# A nanobody against a tail assembly chaperone

The surface covered by this nanobody is a largely helical face of a tail assembly chaperone, where hydrophobic side chains lie among polar and charged ones. All structures here are models, and every verdict on binding is a prediction drawn from them, with nothing measured.

Target sequence: MASFSLDNIRTAAEAKYGSTDIELGDDTIRLLNPLRLPKAKRTALSQLQDRMGGEDADQEELLSEAIRLVAEHPKAADKLLKEVGGDLAVLAEIFDRYGKGAQVGEASASAT

Starting nanobody: QVQLVESGGGLAKPGGSLRLSCVATGTIYSILAMGWYRQAPGKDRELVAEIKLFGNINYADSVKGRFTISRDDAKNAVYLQMSDLKSEDTAVYYCNILALYIEGGRLKNKSYWGQGTRVTVSS

Folding the sequences together gives this model.
């Protein structure tokens, strides 16, 4: 019967719950799948999502905060946000792609 | 202009099944949540099921274990698989999507609603 090393299990998880990668010059900004975040960050992300649903929420600031929260390296996220330069359409598109790539559980049905 | 089109409603017998579908068309930047609400005659609209952007799913207690919500982001669609239907499930079911949009140089959220699809459960 099959026996799995922890490294093999990690590789499978990384393939299934991959990051959203954004190329910025020679840098690759990696936005990590929520299941690859520590619990504290997963909780913060859930709270951010609830705030996004609020009346009169500052969506631009909340999206920027979300990107910094899920980025593998927060300083690299700051470089990305500076390059976006307040372009709301670009910011929203980054978040849309992250959200679609970050789906977990029963929601992911987009193979076809 | 964003439009939501529900389908899949109809007449079912107690214990039966129906699958509701909702497809969003138009420009949608980022979907924060998708869900199904229902409204029986003389009652307020109530949440049935919702699925949030990062996968959190909430069900009304009355449908837990019988209904399953799912989404297909490639189609901007949300589904509700309804099983073990009861007469109490009789209502008009509405698709709801909470999404971001840009208006007047600002990024805002907005709820979008379908026109509803009727579900009738009767012997």
């Amino acid at each position: 019967m099959a026996s799995f090393s922890l490294d093999n299990i990690r590789t499978a998880a990384e393939a299934k719950y991959g990051s959203t990668d954004i190329e910025l010059g020679d840098d690759t900004i990696r936005l990590l799948n929520p299941l690859r975040l520590p619990k504290a960050k997963r909780t913060a992300l859930s709270q951010l999502q609830d705030r996004m649903g609020g009346e009169d929420a500052d969506q631009e600031e909340l999206l920027s905060e979300a990107i910094r929260l899920v980025a593998e390296h927060p300083k690299a996220a700051d470089k990305l946000l500076k390059e976006v330069g307040g372009d709301l359409a670009v910011l929203a598109e980054i978040f849309d792609r992250y959200g679609k790539g970050a789906q977990v559980g029963e929601a992911s049905a987009s193979a076809t | 202009q964003v439009q939501l089109v529900e389908s899949g409603g109809g007449l079912a017998k107690p214990g039966g099944s129906l699958r509701l579908s909702c497809v969003a068309t138009g420009t949608i930047y980022s979907i924060l949540a998708m869900g199904w609400y229902r409204q029986a005659p003389g009652k307020d609209r109530e949440l049935v099921a919702e699925i949030k952007l990062f996968g959190n799913i909430n069900y009304a207690d009355s449908v837990k274990g019988r209904f399953t919500i799912s989404r297909d982001d490639a189609k901007n669609a949300v589904y509700l698989q309804m099983s073990d239907l009861k007469s109490e499930d009789t209502a008009v079911y509405y698709c709801n999507i909470l999404a971001l949009y840009i208006e007047g140089g600002r990024l805002k959220n907005k709820s979008y609603w379908g026109q509803g699809t009727r579900v009738t459960v009767s012997s």

Residues are numbered sequentially along each chain, without an antibody numbering scheme. In the starting model, the binder's CDR1 lay against target Q49, M52, A92 and D96. CDR2 met the target's L45 to D50 stretch along with F95, Y98 and G99, while CDR3 reached target Q59, L63, L88 and A89. Each variant carried one or more swaps in the binder and was compared with its parent, the best design up to that point.

## CDR2 and its flanking loops

Against the target, the Y29W, L53I, N56S form was predicted to perform worse than the parent. In CDR1, W29 added target A89 to the tyrosine's contact with A92. In CDR2, I53 kept target F95 but exchanged G99 for a backbone hydrogen bond to Q103, and S56 bonded to target Q49 where the asparagine had bonded to S46. The binder shifted, losing the hydrogen bonds from its L32 to target Q49 and from its D73 to target Q103. Those losses may have outweighed the gains, though no single swap could be blamed.

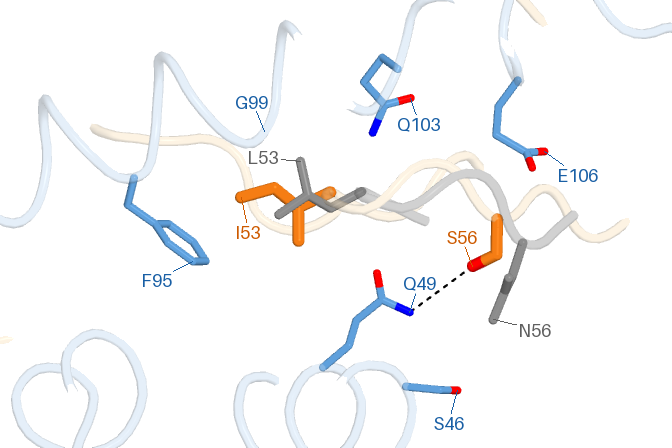
L53I and N56S near target S46, Q49, F95, G99 and Q103, with old side chains in gray, new ones in orange and target residues in blue. Here and below, any dashes link polar atoms that lie close in one sampled model; a bond that most other predictions lack is treated as absent in the text.

The set I57Y, L100Y and G105N was also predicted to underperform the parent. In CDR3, Y100 kept the leucine's contacts with target Q59 and L63 and added a hydrogen bond to Q59, while N105 remained barely in reach of target L88. Y57 in CDR2 leaned more firmly on target E106. The binder moved, however, and lost contacts with target A92, G99 and Q103, suggesting that the larger side chains were accommodated at a cost elsewhere.

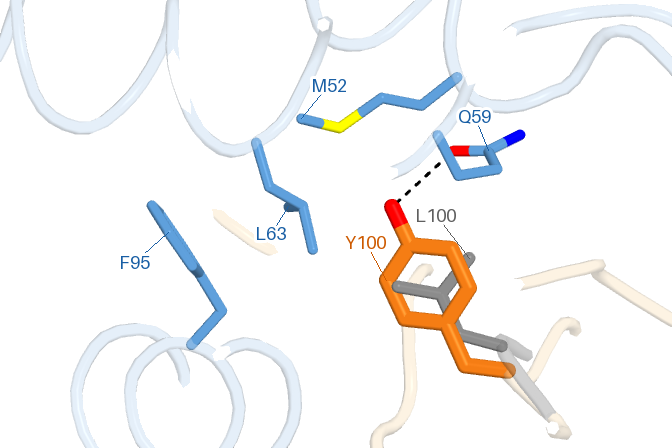
L100Y with target M52, Q59, L63 and F95.

## CDR1 at target F95, and the CDR3 side

The modelled interface for S30A was likely better than the parent's, and this variant became the new parent. The CDR1 serine had rested on target D96, whereas alanine touched both D96 and F95. Dropping the hydroxyl plausibly let a small nonpolar group settle against the aromatic ring. The binder repositioned, giving up contacts with target G99 and Q103 but bringing its F54 onto target A66 and its L100 onto target A92.

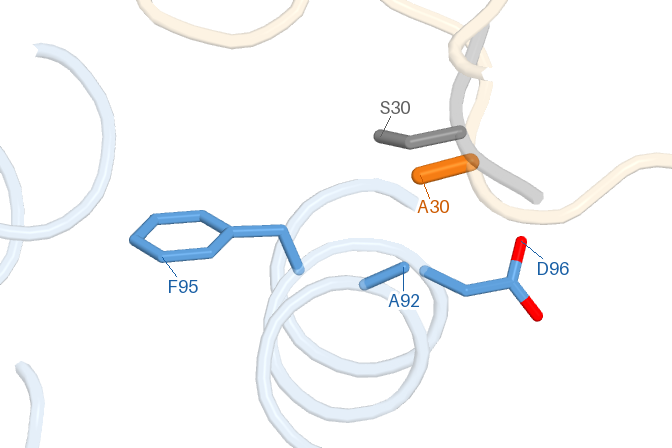
S30A beside target A92, F95 and D96.

With I57F and L107R, binding was expected to fall far below the parent's. Binder I57 had lain against target E106, and L107 in CDR3 against target Q59 and L88. The variant could not be placed reliably on the target, so its contacts are unknown. A charged arginine may suit the leucine's partly hydrophobic site poorly, but the phenylalanine could also have contributed.

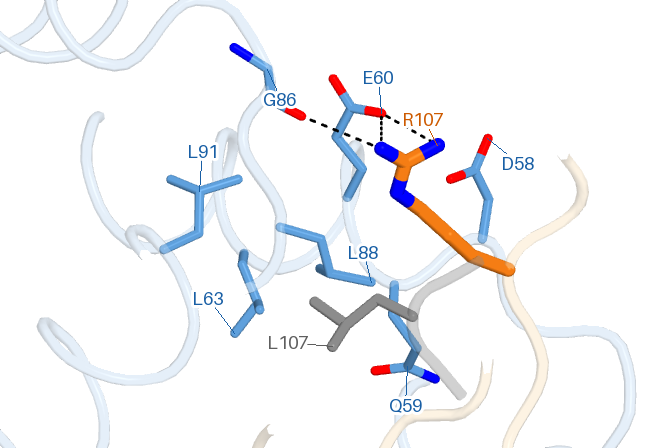
L107R near target D58, Q59, E60, L63, L88 and L91.

The A30V, N109D form was predicted to bind less well than the parent. V30 kept target F95 and exchanged D96 for A92. In CDR3, N109 had hydrogen-bonded to the backbone of target M52 and G54, but aspartate only grazed Q59. An aspartate side chain cannot donate hydrogen bonds as an amide does, which may explain that loss. Binder L32 also lost its bond to target Q49, and the valine's share of the decline remained unclear.

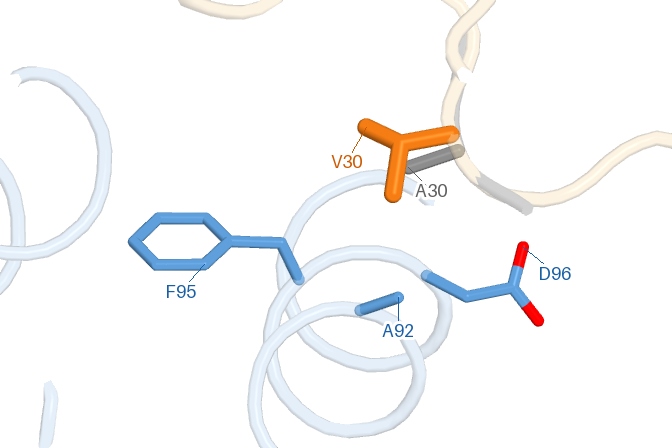
A30V with target A92, F95 and D96.

## CDR2 at target Q49 and D50

K52W was predicted to match the parent, and was not kept. This CDR2 lysine had formed a salt bridge with target D50 at the start, but in the parent it only lay against Q49, as did the tryptophan. Binder L107 gained a backbone hydrogen bond with target Q59, while binder L32 and L53 lost theirs to target Q49. The changes may have roughly cancelled.

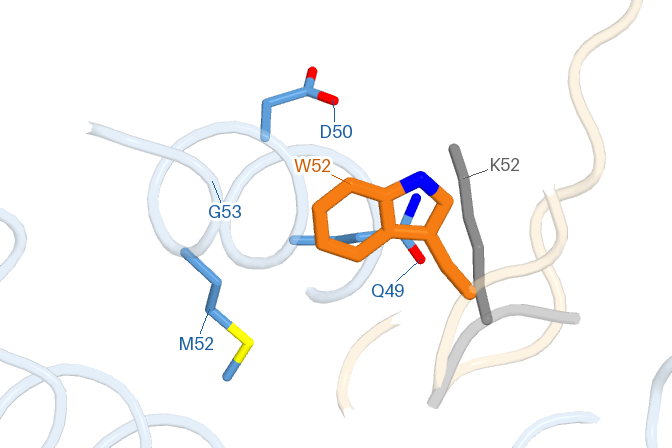
K52W beside target Q49, D50, M52 and G53.

The interface computed for K52W together with N56K was likely better than the parent's, and both swaps were carried forward. Binder N56 had by then no consistent partner, whereas K56 formed a salt bridge with target D50. In the shifted complex, W52 spread across target Q49, M52 and G53, binder L53 met target F95, and binder F54 reached target P34 and V70. Since K52W alone had been neutral, N56K made the difference in this background, probably by pairing with the acid. Whether it needed the tryptophan was not tested.

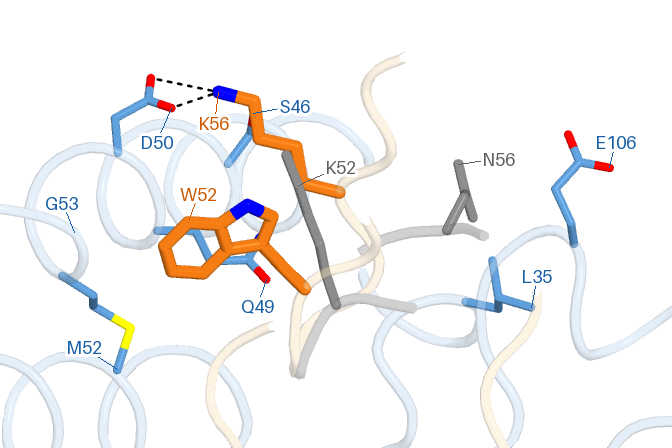
K52W and N56K near target S46, Q49, D50, M52 and G53.

## CDR3 around target L88

After R106S, binding was expected to stay level with the parent's, and the arginine was retained. Both side chains at this CDR3 position barely reached target L88. Removing a long, charged group apparently mattered little where it had no close partner.

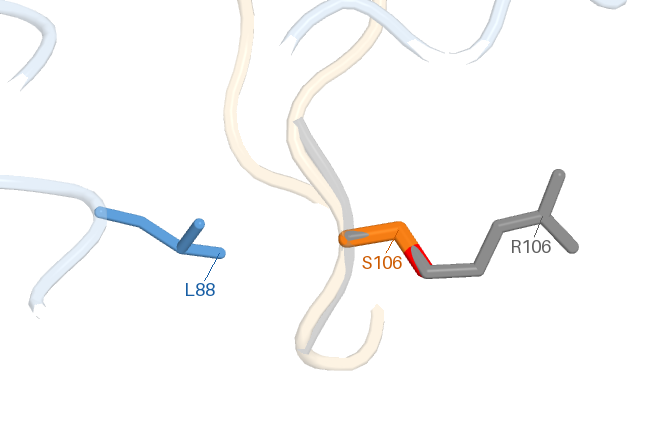
R106S with target L88.

The G105D form was likewise predicted to perform on a par with the parent, which stayed unchanged. Glycine and aspartate each only brushed target L88. This part of CDR3 seemed to lie far enough outside the interface to accept a negative charge.

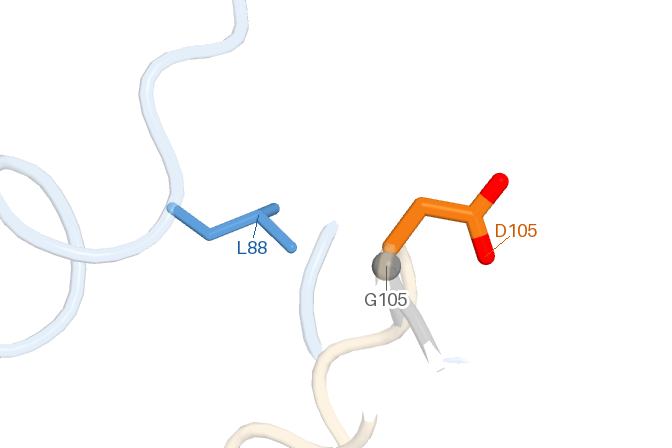
G105D with target L88.

The pair I57G and L107R was predicted to underperform the parent by a wide margin. Binder I57 had no regular target contact in this parent, whereas L107 lay against target Q59, E60 and L88 and shared a backbone hydrogen bond with Q59. Again no dependable placement emerged. The same result with very different residues at position 57 pointed toward the arginine, although both variants had also lost the isoleucine.

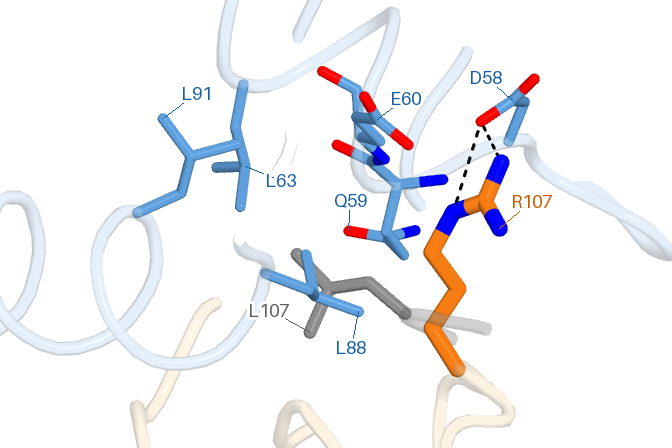
L107R among target D58, Q59, E60, L63, L88 and L91.

## Hydrophobic contacts across the three loops

The modelled interface for L53Q with L100Y was likely far worse than the parent's. In CDR2, Q53 kept target F95 and added G99 and a backbone bond to Q49. In CDR3, Y100 again hydrogen-bonded to target Q59 and retained L63, but traded A92 for F95. The binder shifted, pulling its W52 and F54 off target M52, and F54 off target A66 too. As in the earlier variant containing L100Y, new polar contacts apparently did not make up for disturbed packing.

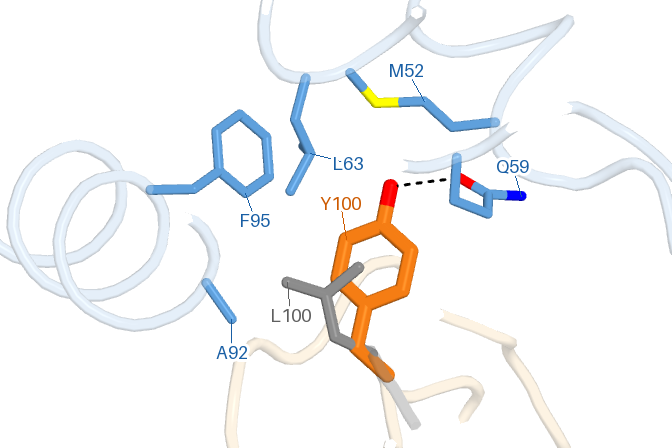
L100Y among target M52, Q59, L63, A92 and F95.

With L32I, F54V and L107R, binding was expected to drop steeply from the parent's level. L32 in CDR1 had only skimmed target M52 and Q59, but F54 in CDR2 had filled a pocket formed by target P34, L45, Q49, M52, A66, V70, F95 and Y98. The variant had no reliable bound arrangement. Valine is probably too short for that pocket, yet L107R, which again removed the leucine lying on target L88, had accompanied this result twice without it.

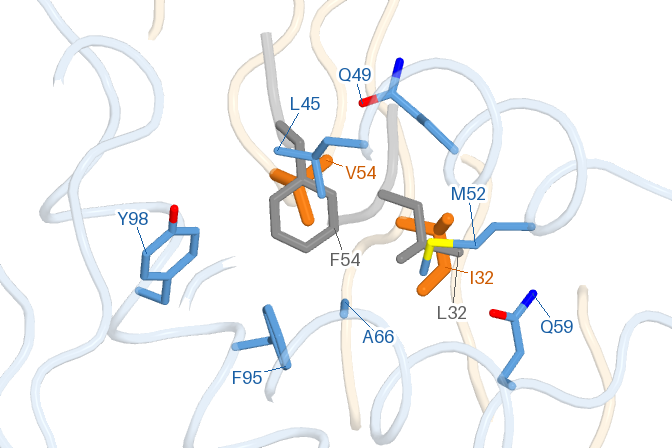
F54V and L32I with target L45, Q49, M52, Q59, A66, F95 and Y98.

The Y29M, A30F, I51Y form was predicted to perform worse than the parent. M29 lay on target L88 and A92, where tyrosine had only grazed A92 and D96. F30 kept target F95 and left D96 for L63, L91 and A92, while position 51 in CDR2 had no steady partner before or after. Meanwhile binder W52, L53 and F54 lost target M52, F95 and P34, respectively. The bulkier CDR1 may have gained its contacts at the expense of CDR2.

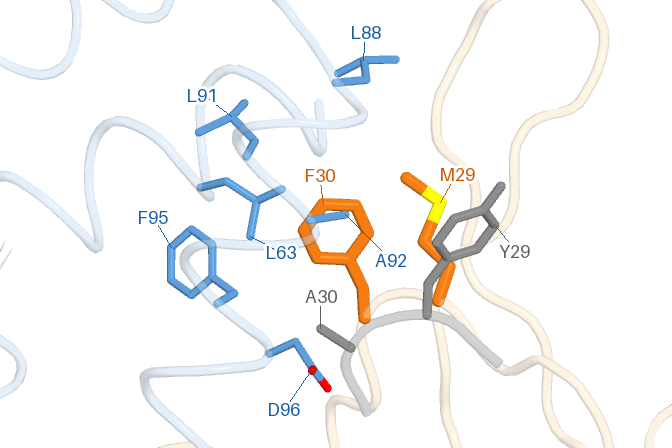
A30F and Y29M near target L63, L88, L91, A92, F95 and D96.

## The target's Q59 and L88 side

The set Y29L, G105D and N109S was predicted to outperform the parent, and all three swaps were carried forward. L29 settled on target A92, which the tyrosine had hardly touched. S109 gave up the asparagine's bonds to the backbone of target M52 and G54, and instead lay against target Q59 and hydrogen-bonded to it. D105 stayed marginal to target L88, and binder F54 lost target P34. Because G105D alone had been neutral, the gain probably came from the leucine, the serine or both.

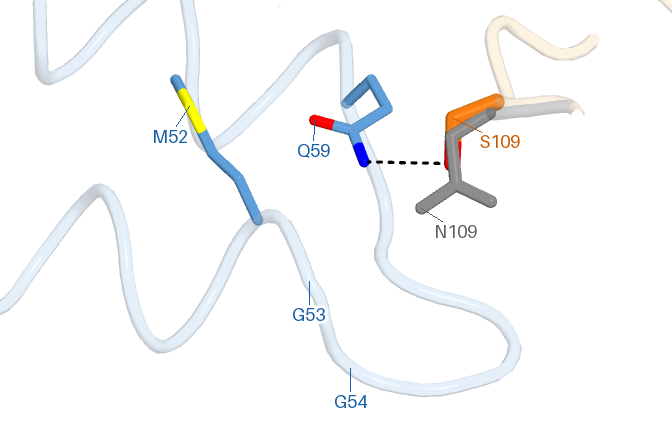
N109S beside target M52, G53, G54 and Q59.

The computed interface for D105N was likely equal to the parent's, so the aspartate stayed. Asparagine was just as distant from target L88, and although binder F54 regained target P34, the prediction hardly moved. Charge at position 105 again appeared unimportant.

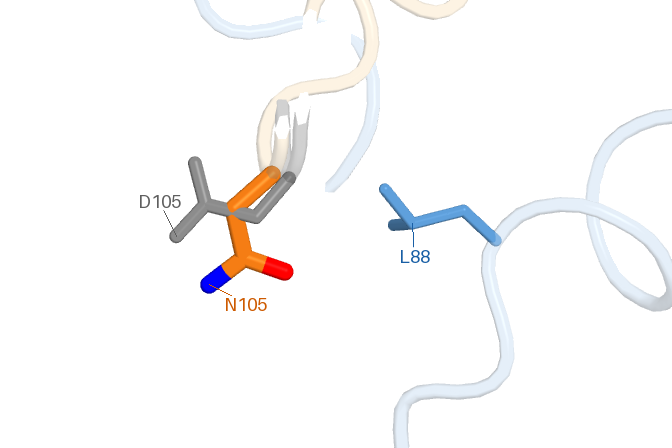
D105N with target L88.

With I102N and L107Y in CDR3, binding was expected to decrease sharply relative to the parent. I102 had rested on target L88, but asparagine found no lasting partner. Y107 kept the backbone bond with target Q59, hydrogen-bonded to the backbone of L88 and lay on L88 and A92, giving up the leucine's packing on Q59 and E60. Binder L29 lost target A92, and binder S109 lost target Q59. A polar residue at 102 and crowding by the tyrosine were both plausible causes.

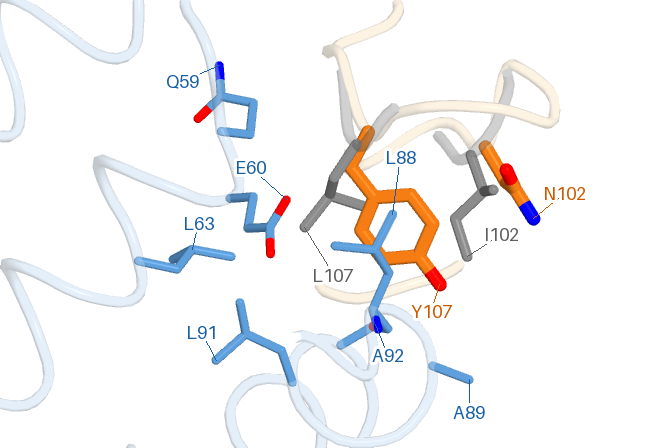
L107Y and I102N near target Q59, E60, L63, L88, A89 and A92.

## The pocket beside target F95 and its surroundings

The L53R, F54L form was predicted to perform far worse than the parent. R53 kept target F95 and added G99. L54 held on to target L45, Q49, F95 and Y98 and the backbone bond to Q49, but no longer reached M52, A66 or V70. Binder A30 also lost target F95. Leucine seemed to fill only part of the pocket, though the arginine's effect could not be separated.

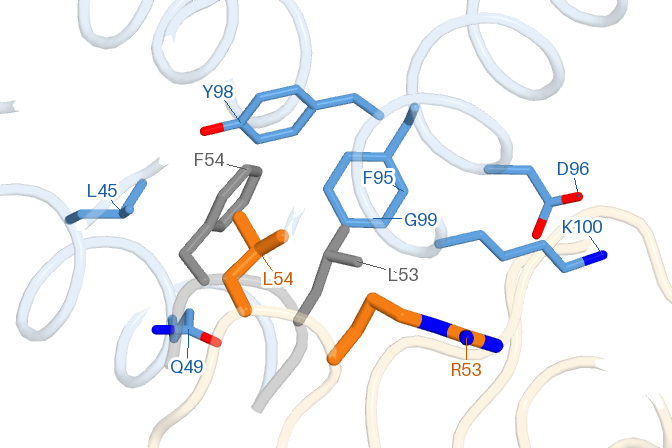
F54L and L53R with target L45, Q49, F95, Y98 and G99.

The set L32Q, L100W and S109W was predicted to fall well short of the parent. Q32 made only glancing contacts where the leucine had lain on target Q59. W100 kept target Q59 and L63, gained M52 and a hydrogen bond to Q59, and lost A92. W109 still touched target Q59 but bonded to the backbone of M52 instead. Binder W52 came off target M52 and G53, and binder A30 off target F95, suggesting that the two new rings displaced existing contacts.

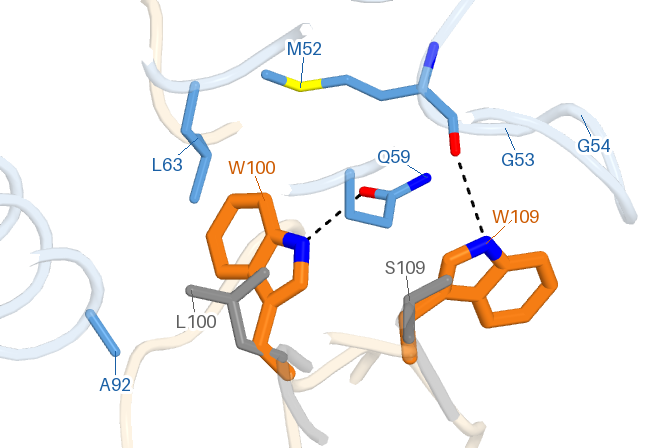
L100W and S109W near target M52, G53, G54, Q59, L63 and A92.

The modelled interface for F54T with G55V was likely much worse than the parent's. T54 touched target P34, L45 and Q49 and hydrogen-bonded to Q49, but lost M52, A66, V70, F95 and Y98. V55 met target L35 and gave up the glycine's backbone bond to Q49. A small polar residue probably left the pocket largely empty, and replacing glycine may also have strained the CDR2 loop.

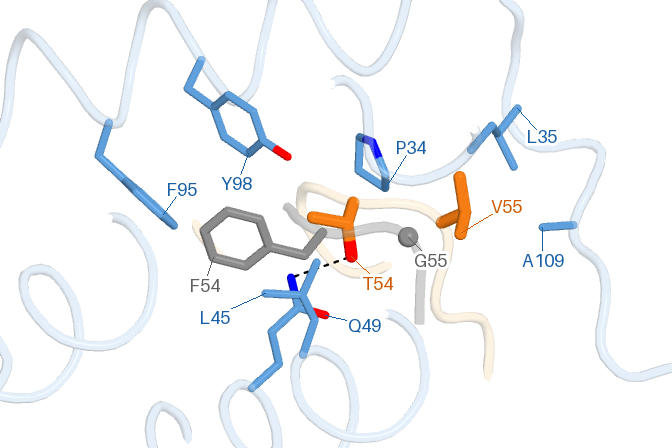
F54T and G55V with target P34, L35, L45, Q49, F95 and Y98.

## What this surface wants

The best design overall carried Y29L, S30A, K52W, N56K, G105D and N109S. It was predicted to bind far better than the starting nanobody, and its interface was modelled with confidence.

Final nanobody: QVQLVESGGGLAKPGGSLRLSCVATGTILAILAMGWYRQAPGKDRELVAEIWLFGKINYADSVKGRFTISRDDAKNAVYLQMSDLKSEDTAVYYCNILALYIEGDRLKSKSYWGQGTRVTVSS

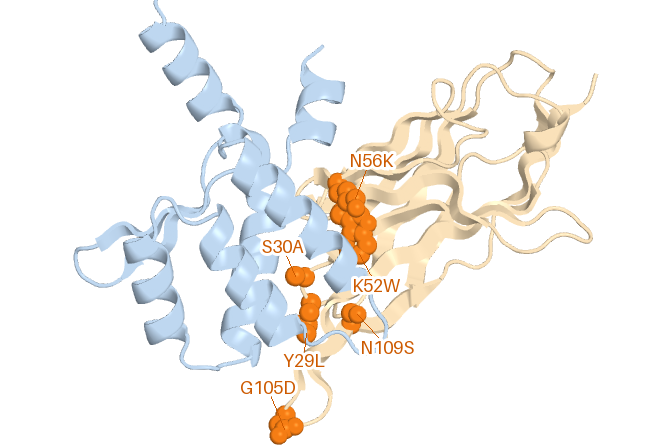
The whole final complex, with the target in pale blue, the binder in pale orange and the side chains that differ from the start as orange spheres.

The predictions favor a CDR2 built around F54, whose ring fills the pocket of target L45, Q49, M52, A66, V70, F95 and Y98. Around it they favor L53 on target F95, G55 with its backbone bond to target Q49, and W52 combined with a lysine at 56 that pairs with target D50. In CDR1 they favor a small nonpolar residue at 30 against target F95, the one gain made by a lone swap, with leucine at 29 over target A92.

In CDR3 the models favor aliphatic side chains: L100 on target Q59, L63 and A92, I102 on target L88, and L107 on target Q59, E60 and L88. A small hydrogen-bonding residue at 109 appears to suit target Q59, while binder positions 105 and 106 tolerated changes of charge.

The predictions argue against smaller residues at binder position 54, arginine at 107, a polar residue at 102, and aromatic rings at 30, 100 or 107, although each was tried only alongside other swaps. Extra contacts from a larger side chain repeatedly came with losses elsewhere, so the models favor additions that leave the CDR2 packing intact.